The target was a DUF4440 domain-containing protein.

Target sequence: MTTSDDTAQTWRDVADQLTAAQIAQLERLERDEPQTLLDMARQWATKNVSAGMPFDTIAPPDGAVRTFDWQLDRNWFRDFEGTTRRGGRARVQIYGRQQVDGSTRRWIAVHARHLDALDGIAARELAAALTDSADEIERLS

Starting minibinder sequence: MADMNQAFRELQTFFNFKLKRIGRQIEANPSEELEEQFQQAIKQREQAYYDWLDYADEKEAEAAQ

Here is the predicted structure of the unmutated complex.
Amino acid sequence: MTTSDDTAQTWRDVADQLTAAQIAQLERLERDEPQTLLDMARQWATKNVSAGMPFDTIAPPDGAVRTFDWQLDRNWFRDFEGTTRRGGRARVQIYGRQQVDGSTRRWIAVHARHLDALDGIAARELAAALTDSADEIERLS
Amino acid sequence: MADMNQAFRELQTFFNFKLKRIGRQIEANPSEELEEQFQQAIKQREQAYYDWLDYADEKEAEAAQ
Repeated sequence: MTTSDDTAQTWRDVADQLTAAQIAQLERLERDEPQTLLDMARQWATKNVSAGMPFDTIAPPDGAVRTFDWQLDRNWFRDFEGTTRRGGRARVQIYGRQQVDGSTRRWIAVHARHLDALDGIAARELAAALTDSADEIERLS
Repeated sequence: MADMNQAFRELQTFFNFKLKRIGRQIEANPSEELEEQFQQAIKQREQAYYDWLDYADEKEAEAAQ
């Protein structure tokens, strides 16, 4: 017995189980990758028909600036973004994951094009951003 | 800024699904071809990251004017 439309050929075949926002997202992602888009649509359709999950009542994690949509991988979870700091030419971002019970884990992601040949000033700015981000994670944990 | 951040998150979601799909194929039937596809998808996700960083830097410079 299937829980989603196993006979579907494209993501559009399950569109009647998707929200308008989800359809718009898939249309923006219209790539020549039909199986990946179908996998996304099937997971979202499964989420939409999963009655009894209290997604709307779960508060964003402390310090979250933005949350992503809920996803299922063994358990329901959502990713979220926290504070972003500039450390020289790098962006130092607090990123995290929230489970449906509200529990969270947080990480620091460092995004930079060119980290080769840092001078002392740039190195100190990066270290300060990393330290401040780590201190924030400790306060929020 | 919200529209580009949303586009970036949507693209990361897509690549995460693509990587999961290829990973399941590797677990089922390992091959050098599938490993190459996996590494290519990782590079594509990384390139999308750099494109987003360029956009974010451009918008920050515009806001400072």

All structures and outcomes here were computed, and none was checked by experiment.

The first trial changed glutamine 47 to glutamate and tyrosine 50 to leucine in the binder's second helix, and it ranked far better than the start. The starting design had no reliable placement on the target. Now Leu50 rested against the target's His111, Ala112 and Arg113, while Glu47 only grazed Arg113. The contacts pointed to leucine as the larger contributor, although the trial did not separate the two replacements. Both were carried forward.

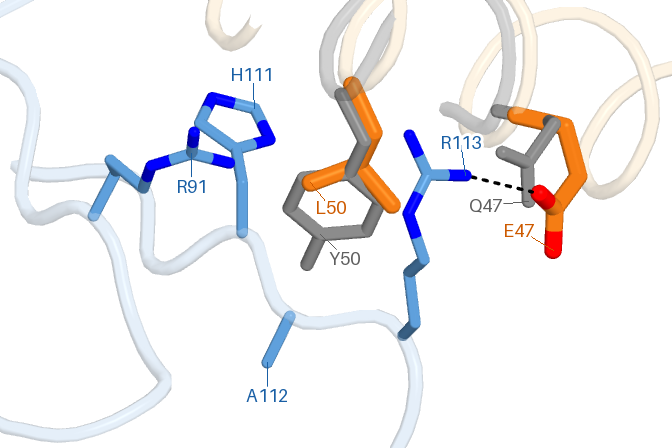
Tyrosine 50 to leucine and glutamine 47 to glutamate near target His111, Ala112 and Arg113, with the old binder overlaid on the new pose, old side chains gray, new ones orange and target residues blue. Here and below, any dashes link polar atoms that lie close in one sampled model; a bond that most other predictions lack is treated as absent in the text.

Changing tyrosine 49 to glutamine and leucine 50 to valine scored far below the best design so far. In the second helix, Tyr49 had lain against the target's strand residues Glu81, Gln93 and His111, with a hydrogen bond to Gln93. The variant could not be placed with confidence, perhaps because removing the ring and shortening its neighbor left too little surface for packing.

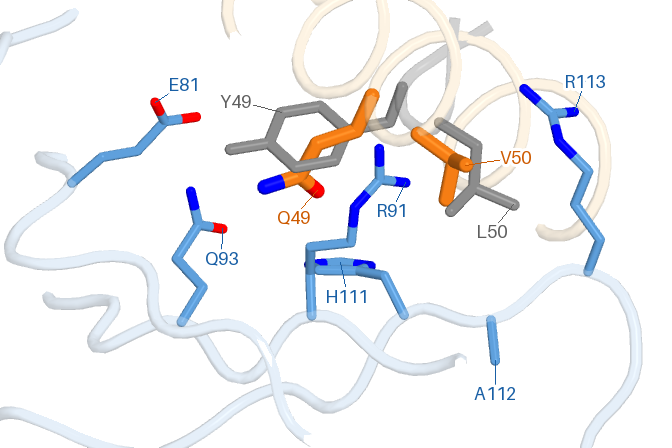
Tyrosine 49 to glutamine and leucine 50 to valine, overlaid on the earlier pose beside target Glu81, Gln93 and His111.

Next, lysine 18 to tyrosine with aspartate 51 to leucine was predicted to be very harmful. Lys18 in the first helix had formed a salt bridge with target Glu33, and Asp51 in the second had formed one with target Arg113. Neither uncharged replacement could preserve such a pairing, which may explain why no convincing binding mode emerged.

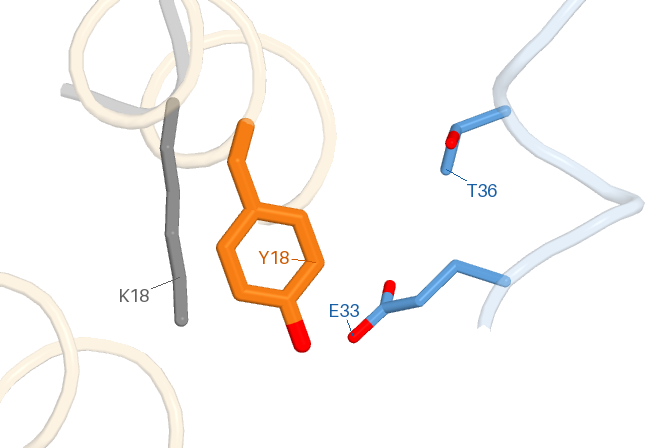
Lysine 18 to tyrosine, near target Glu33 and Thr36.

Arginine 9 to glutamine and glutamate 10 to aspartate, both in the first helix, together ranked better. Like the arginine, Gln9 hydrogen-bonded to the backbone of target Thr67 and leaned on Phe68, so those contacts did not require a charge. Asp10 retained the packing against target Gln25 and the salt bridge with Arg28, and added a hydrogen bond to Gln25. That bond may have helped, but neither replacement was tested alone. Both were kept.

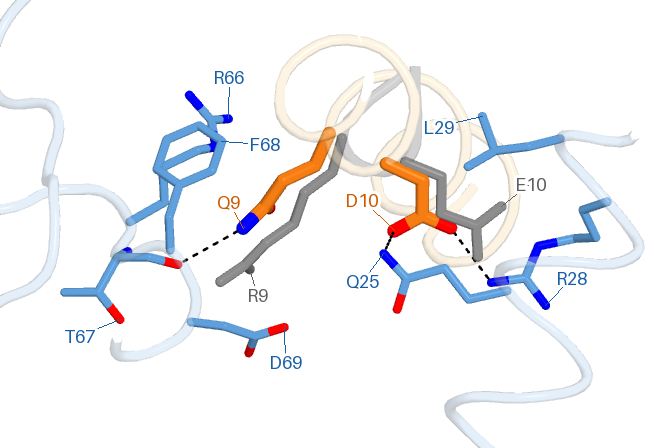
Glutamate 10 to aspartate and arginine 9 to glutamine, with target Gln25, Arg28, Thr67 and Phe68.

A single replacement, aspartate 10 to threonine, scored above that design. Thr10 gave up the salt bridge with target Arg28 but preserved the hydrogen bond to Gln25 and added packing against Leu29. Nearby, binder Thr13 gained contact with target Met40. Threonine carries both a hydroxyl and a methyl group, which plausibly suited a spot between polar and nonpolar residues. This became the best design so far.

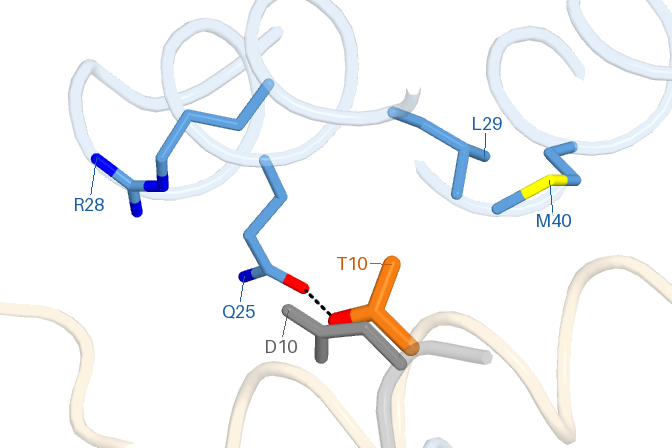
Aspartate 10 to threonine, among target Gln25, Arg28, Leu29 and Met40.

On its own, aspartate 51 to leucine was predicted to be harmful. The salt bridge with target Arg113 gave way to a glancing contact, suggesting that a hydrocarbon was a poor substitute for a carboxylate beside this positively charged loop residue. Asp51 stayed.

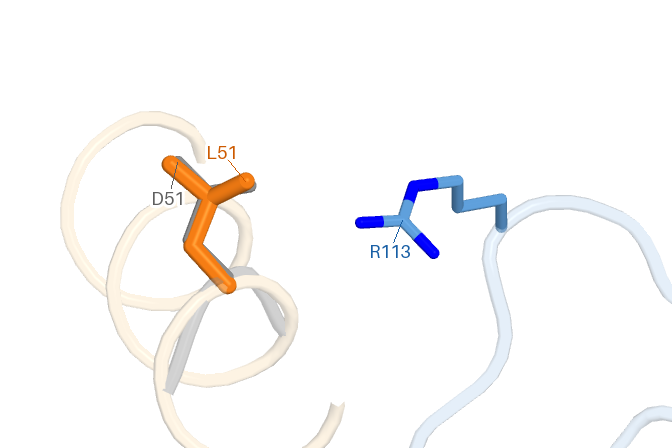
Aspartate 51 to leucine, beside target Arg113.

The design ranked far worse after changing leucine 50 to aspartate and tryptophan 52 to phenylalanine. Leu50 had covered the target's His111 to Arg113 stretch, and Trp52, on the same helix, had pressed against target Arg66. The variant had no dependable pose. Burying a charge in leucine's place could have been costly, and a smaller ring may have offered the arginine less surface.

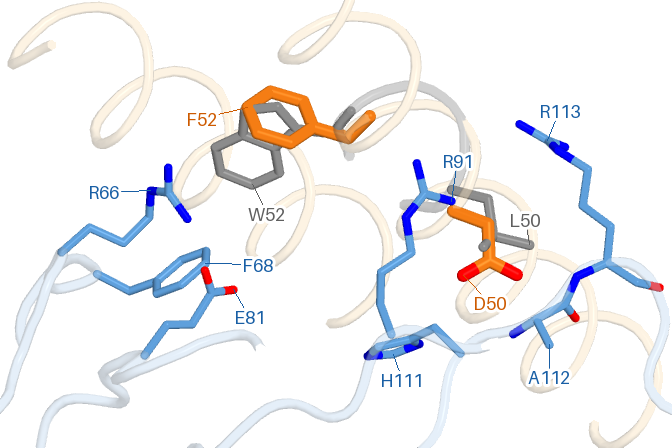
Leucine 50 to aspartate and tryptophan 52 to phenylalanine, overlaid on the earlier pose near target Arg66, His111 and Arg113.

Phenylalanine 17 to arginine, paired with leucine 50 to valine, scored far below the best design so far. From the first helix, Phe17 had nestled against Asp39, Met40 and Gln43 on a target helix. Arginine might in principle have paired with Asp39, yet the binder's placement became uncertain. Loss of the flat aromatic surface was a plausible cause, though the valine may have shared responsibility.

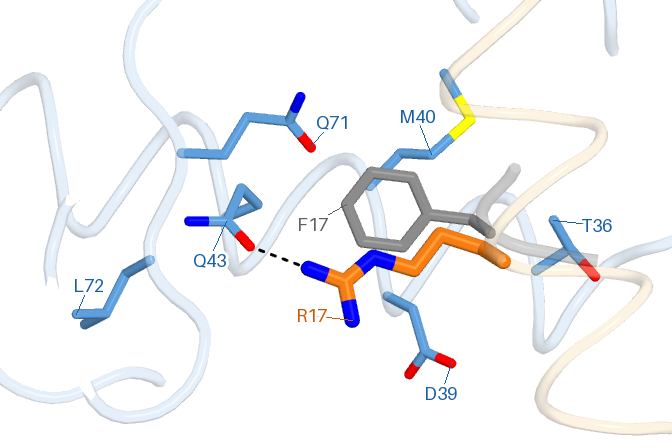
Phenylalanine 17 to arginine, near target Asp39, Met40 and Gln43.

Restoring two starting residues, glutamine 9 to arginine and leucine 50 to tyrosine, was predicted to be strongly harmful. No reliable pose remained. Arg9 had earlier made the same contacts as Gln9 in a well-placed binder, so suspicion fell mainly on Tyr50, whose ring may have been too bulky for the site at target His111 and Ala112.

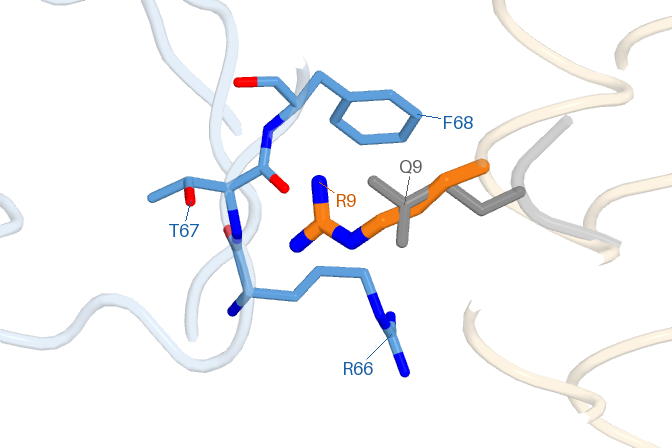
Glutamine 9 to arginine, overlaid on the earlier pose beside target Arg66, Thr67 and Phe68.

A trial combining arginine 21 to asparagine with aspartate 51 to tryptophan ranked far worse. Arg21 in the first helix had lain along target Gln35 and paired with Asp39, while Asp51 had paired with target Arg113. Short, neutral asparagine and bulky tryptophan removed a complementary charge from each helix, a likely reason the complex could no longer be modelled confidently.

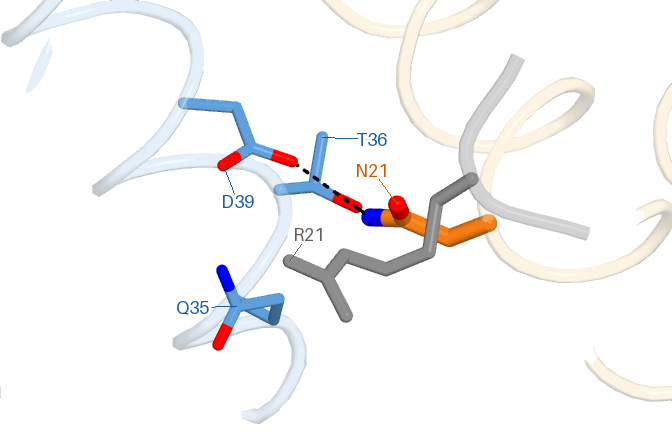
Arginine 21 to asparagine, with target Gln35, Thr36 and Asp39.

Lysine 18 to serine with glutamate 46 to methionine also scored far below the best design so far. Serine lacked the reach and charge that Lys18 had offered target Glu33. In the second helix, Glu46 had both touched and hydrogen-bonded to target His111, and methionine is a poor hydrogen-bond partner. Either loss could have left the binder without a clear placement.

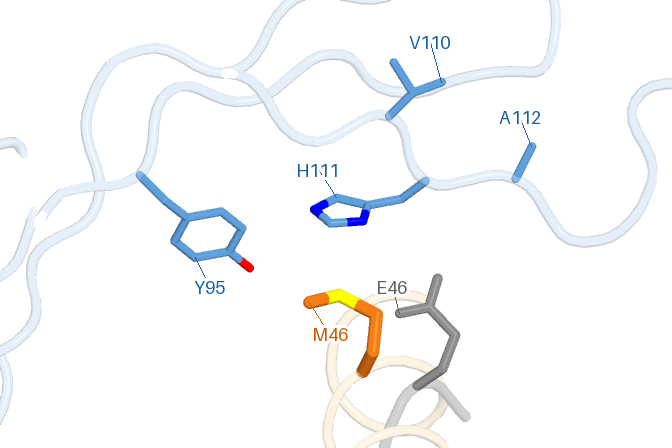
Glutamate 46 to methionine, near target Tyr95, Val110 and His111.

Changing glutamine 9 to phenylalanine and leucine 50 to aspartate was predicted to be very harmful. The Phe9 side chain could not donate a hydrogen bond to the backbone of target Thr67, and Asp50 again put a charge where leucine had packed. Neither aspartate variant at position 50 had a trustworthy pose, but each carried a second replacement that clouded the cause.

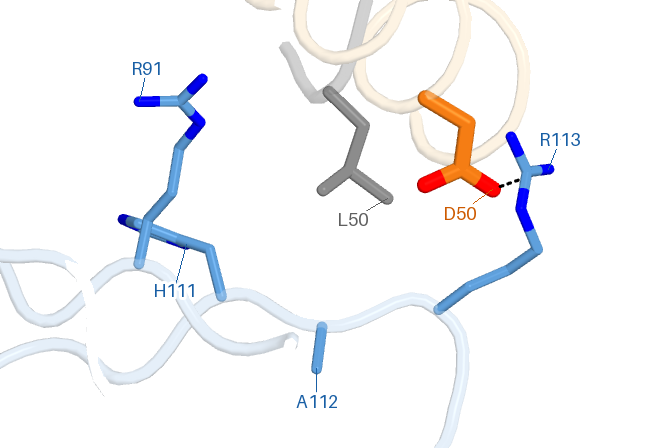
Leucine 50 to aspartate, beside target Arg91, His111, Ala112 and Arg113.

With phenylalanine 14 to alanine and lysine 18 to glutamine, the design ranked far worse. Phe14 in the first helix had sat among the target's Leu29, Arg31, Glu33, Thr36, Leu37 and Met40. Neither Ala14 nor Gln18 held a lasting contact, and the binder shifted. Its Phe8 and Gln9 picked up contacts with target Phe68 and Asp69, respectively, while the hydrogen bonds from Gln9 to target Thr67 and from Thr10 to target Gln25 disappeared, as did Thr13's packing. The large ring and the Lys18 salt bridge had probably helped to anchor this helix.

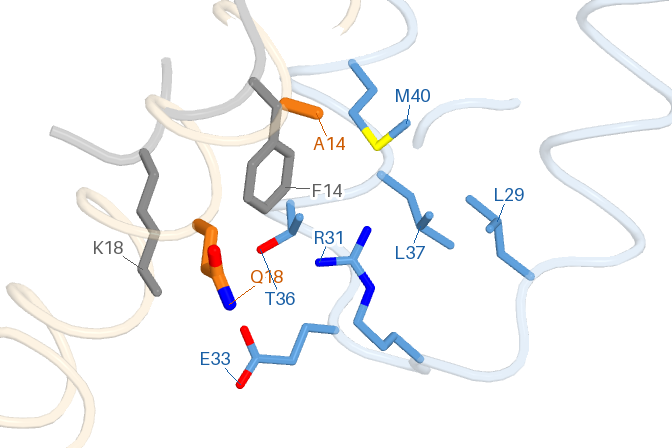
Phenylalanine 14 to alanine and lysine 18 to glutamine, among target Leu29, Glu33, Leu37 and Met40.

Leucine 11 to tyrosine and threonine 13 to methionine, both in the first helix, scored far below the best design so far. Tyr11 still touched target Leu29, and Met13 reached beyond Met40 to the target's Gln43 and Trp44. Binder Phe8 also met target Phe68. However, Gln9 lost its backbone hydrogen bond, and Phe14 parted from target Leu29 and Arg31. The larger side chains seemed to gain contacts at the expense of more useful ones.

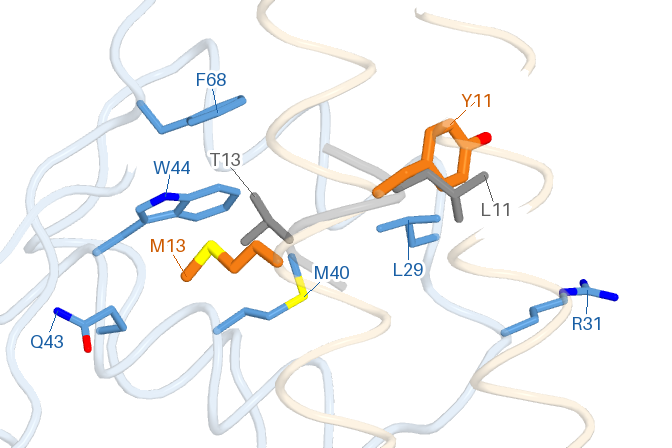
Threonine 13 to methionine and leucine 11 to tyrosine, with target Leu29, Met40, Gln43 and Trp44.

On the same helix, leucine 11 to phenylalanine with phenylalanine 15 to leucine was predicted to be strongly harmful. Phe11 met target Arg31 instead of Leu29, and Leu15 lost the faint contact that Phe15 had made with Arg31. The hydrogen bond from Gln9 to target Thr67 vanished again, hinting that a ring at position 11 disturbed how the helix sat.

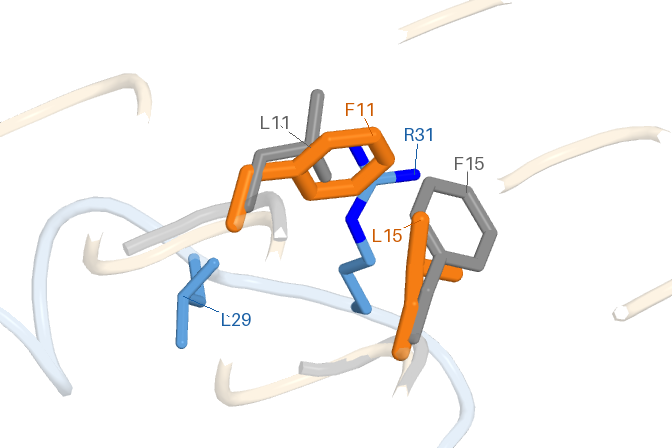
Leucine 11 to phenylalanine and phenylalanine 15 to leucine, near target Leu29 and Arg31.

Tested alone, leucine 50 to valine ranked worse. Val50 touched the same target residues, His111, Ala112 and Arg113, and binder Asn5 even gained a hydrogen bond to target Arg66, so the contacts did not explain the decline. The shorter side chain may have fitted less snugly. This milder setback suggested that replacing Tyr49 or Phe17 had added to the damage in the earlier valine trials.

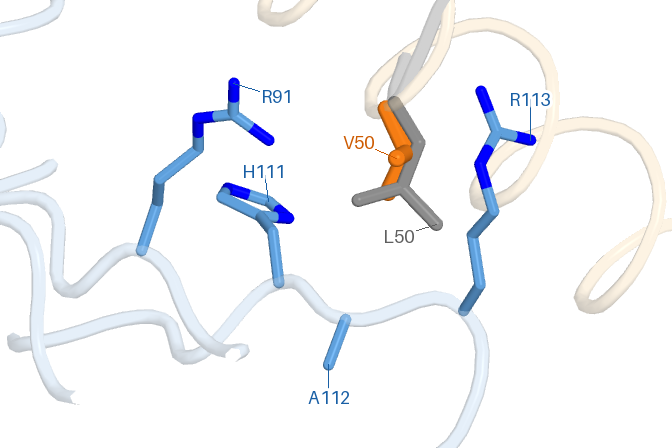
Leucine 50 to valine, beside target His111, Ala112 and Arg113.

Leucine 50 to phenylalanine scored far below the best design so far. The ring kept leucine's partners, but binder Tyr49 lost its packing against target Glu81 and its hydrogen bond to Gln93, and binder Asp54 lost its salt bridge with target Arg91. The extra bulk probably nudged neighboring parts of the second helix away from the target.

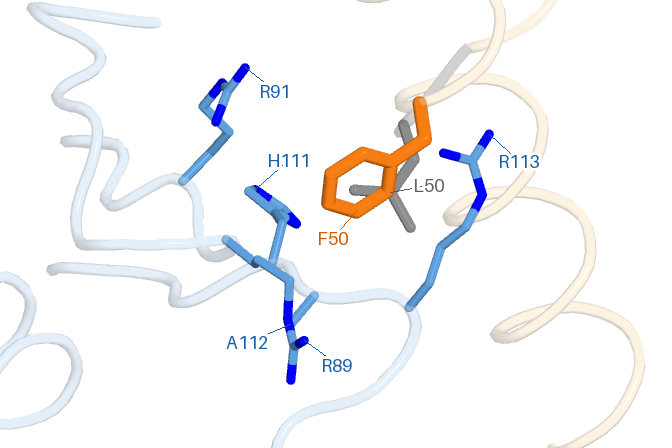
Leucine 50 to phenylalanine, with target Arg91, His111, Ala112 and Arg113.

Lysine 18 to leucine with aspartate 51 to glutamate was predicted to be harmful. Leu18 still lay against target Glu33 but could form no salt bridge. Glu51 kept its negative charge yet only brushed target Arg113, suggesting that this pairing depended on side-chain length as well as charge. Neither replacement was kept.

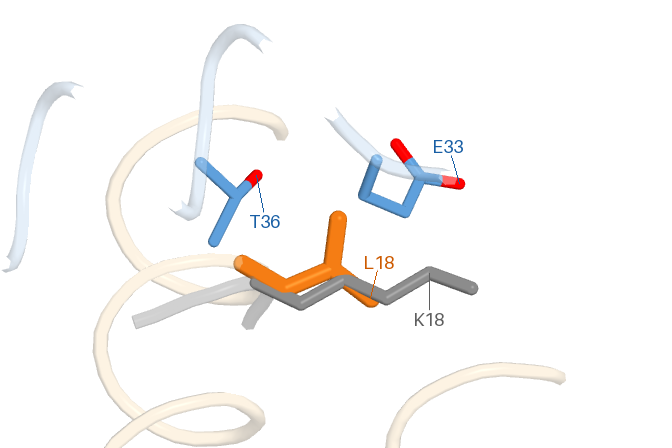
Lysine 18 to leucine, near target Glu33 and Thr36.

The best design overall came from the fifth trial. It ranked far better than the start and had a confidently predicted interface. Its net replacements were arginine 9 to glutamine, glutamate 10 to threonine, glutamine 47 to glutamate and tyrosine 50 to leucine.

Final sequence: MADMNQAFQTLQTFFNFKLKRIGRQIEANPSEELEEQFQQAIKQREEAYLDWLDYADEKEAEAAQ

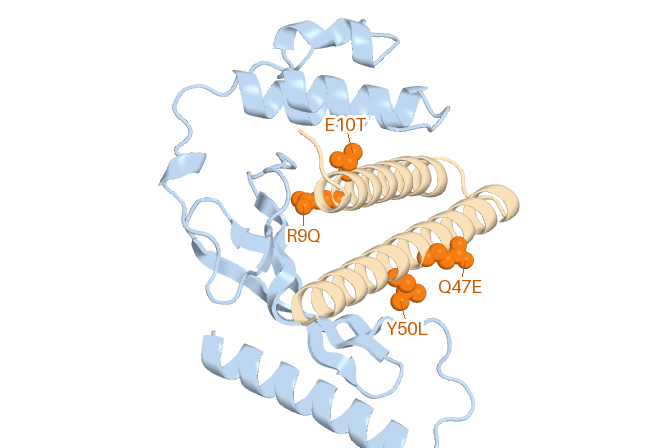
The whole final complex, with the target pale blue, the binder pale orange and side chains that differ from the start as orange spheres.

The predictions favored a binder that engaged this target with both helices. On the first, they favored aromatic Phe14 and Phe17 around target Met40, with a modestly sized Leu11 against target Leu29. Position 10 did best with threonine, which combined a hydrogen bond to target Gln25 with nonpolar packing, and position 9 suited a hydrogen-bond donor for the backbone of target Thr67. Long, positive side chains completed this face, with Lys18 meeting target Glu33, and Arg21 and Arg24 meeting target Asp39.

On the second helix, the clearest predicted preference was for leucine at position 50, where both smaller valine and larger phenylalanine ranked worse. Around it, Glu46 and Tyr49 supplied hydrogen bonds and packing near target His111, and Trp52 lay against target Arg66. Acidic Asp51, Asp54 and Asp57 complemented the cluster of target Arg86, Arg91 and Arg113. The predictions argued against removing salt bridges, lengthening Asp51, giving up the aromatic rings that packed against the target, charging position 50 or enlarging positions 11 and 13, although most of these warnings came from paired replacements.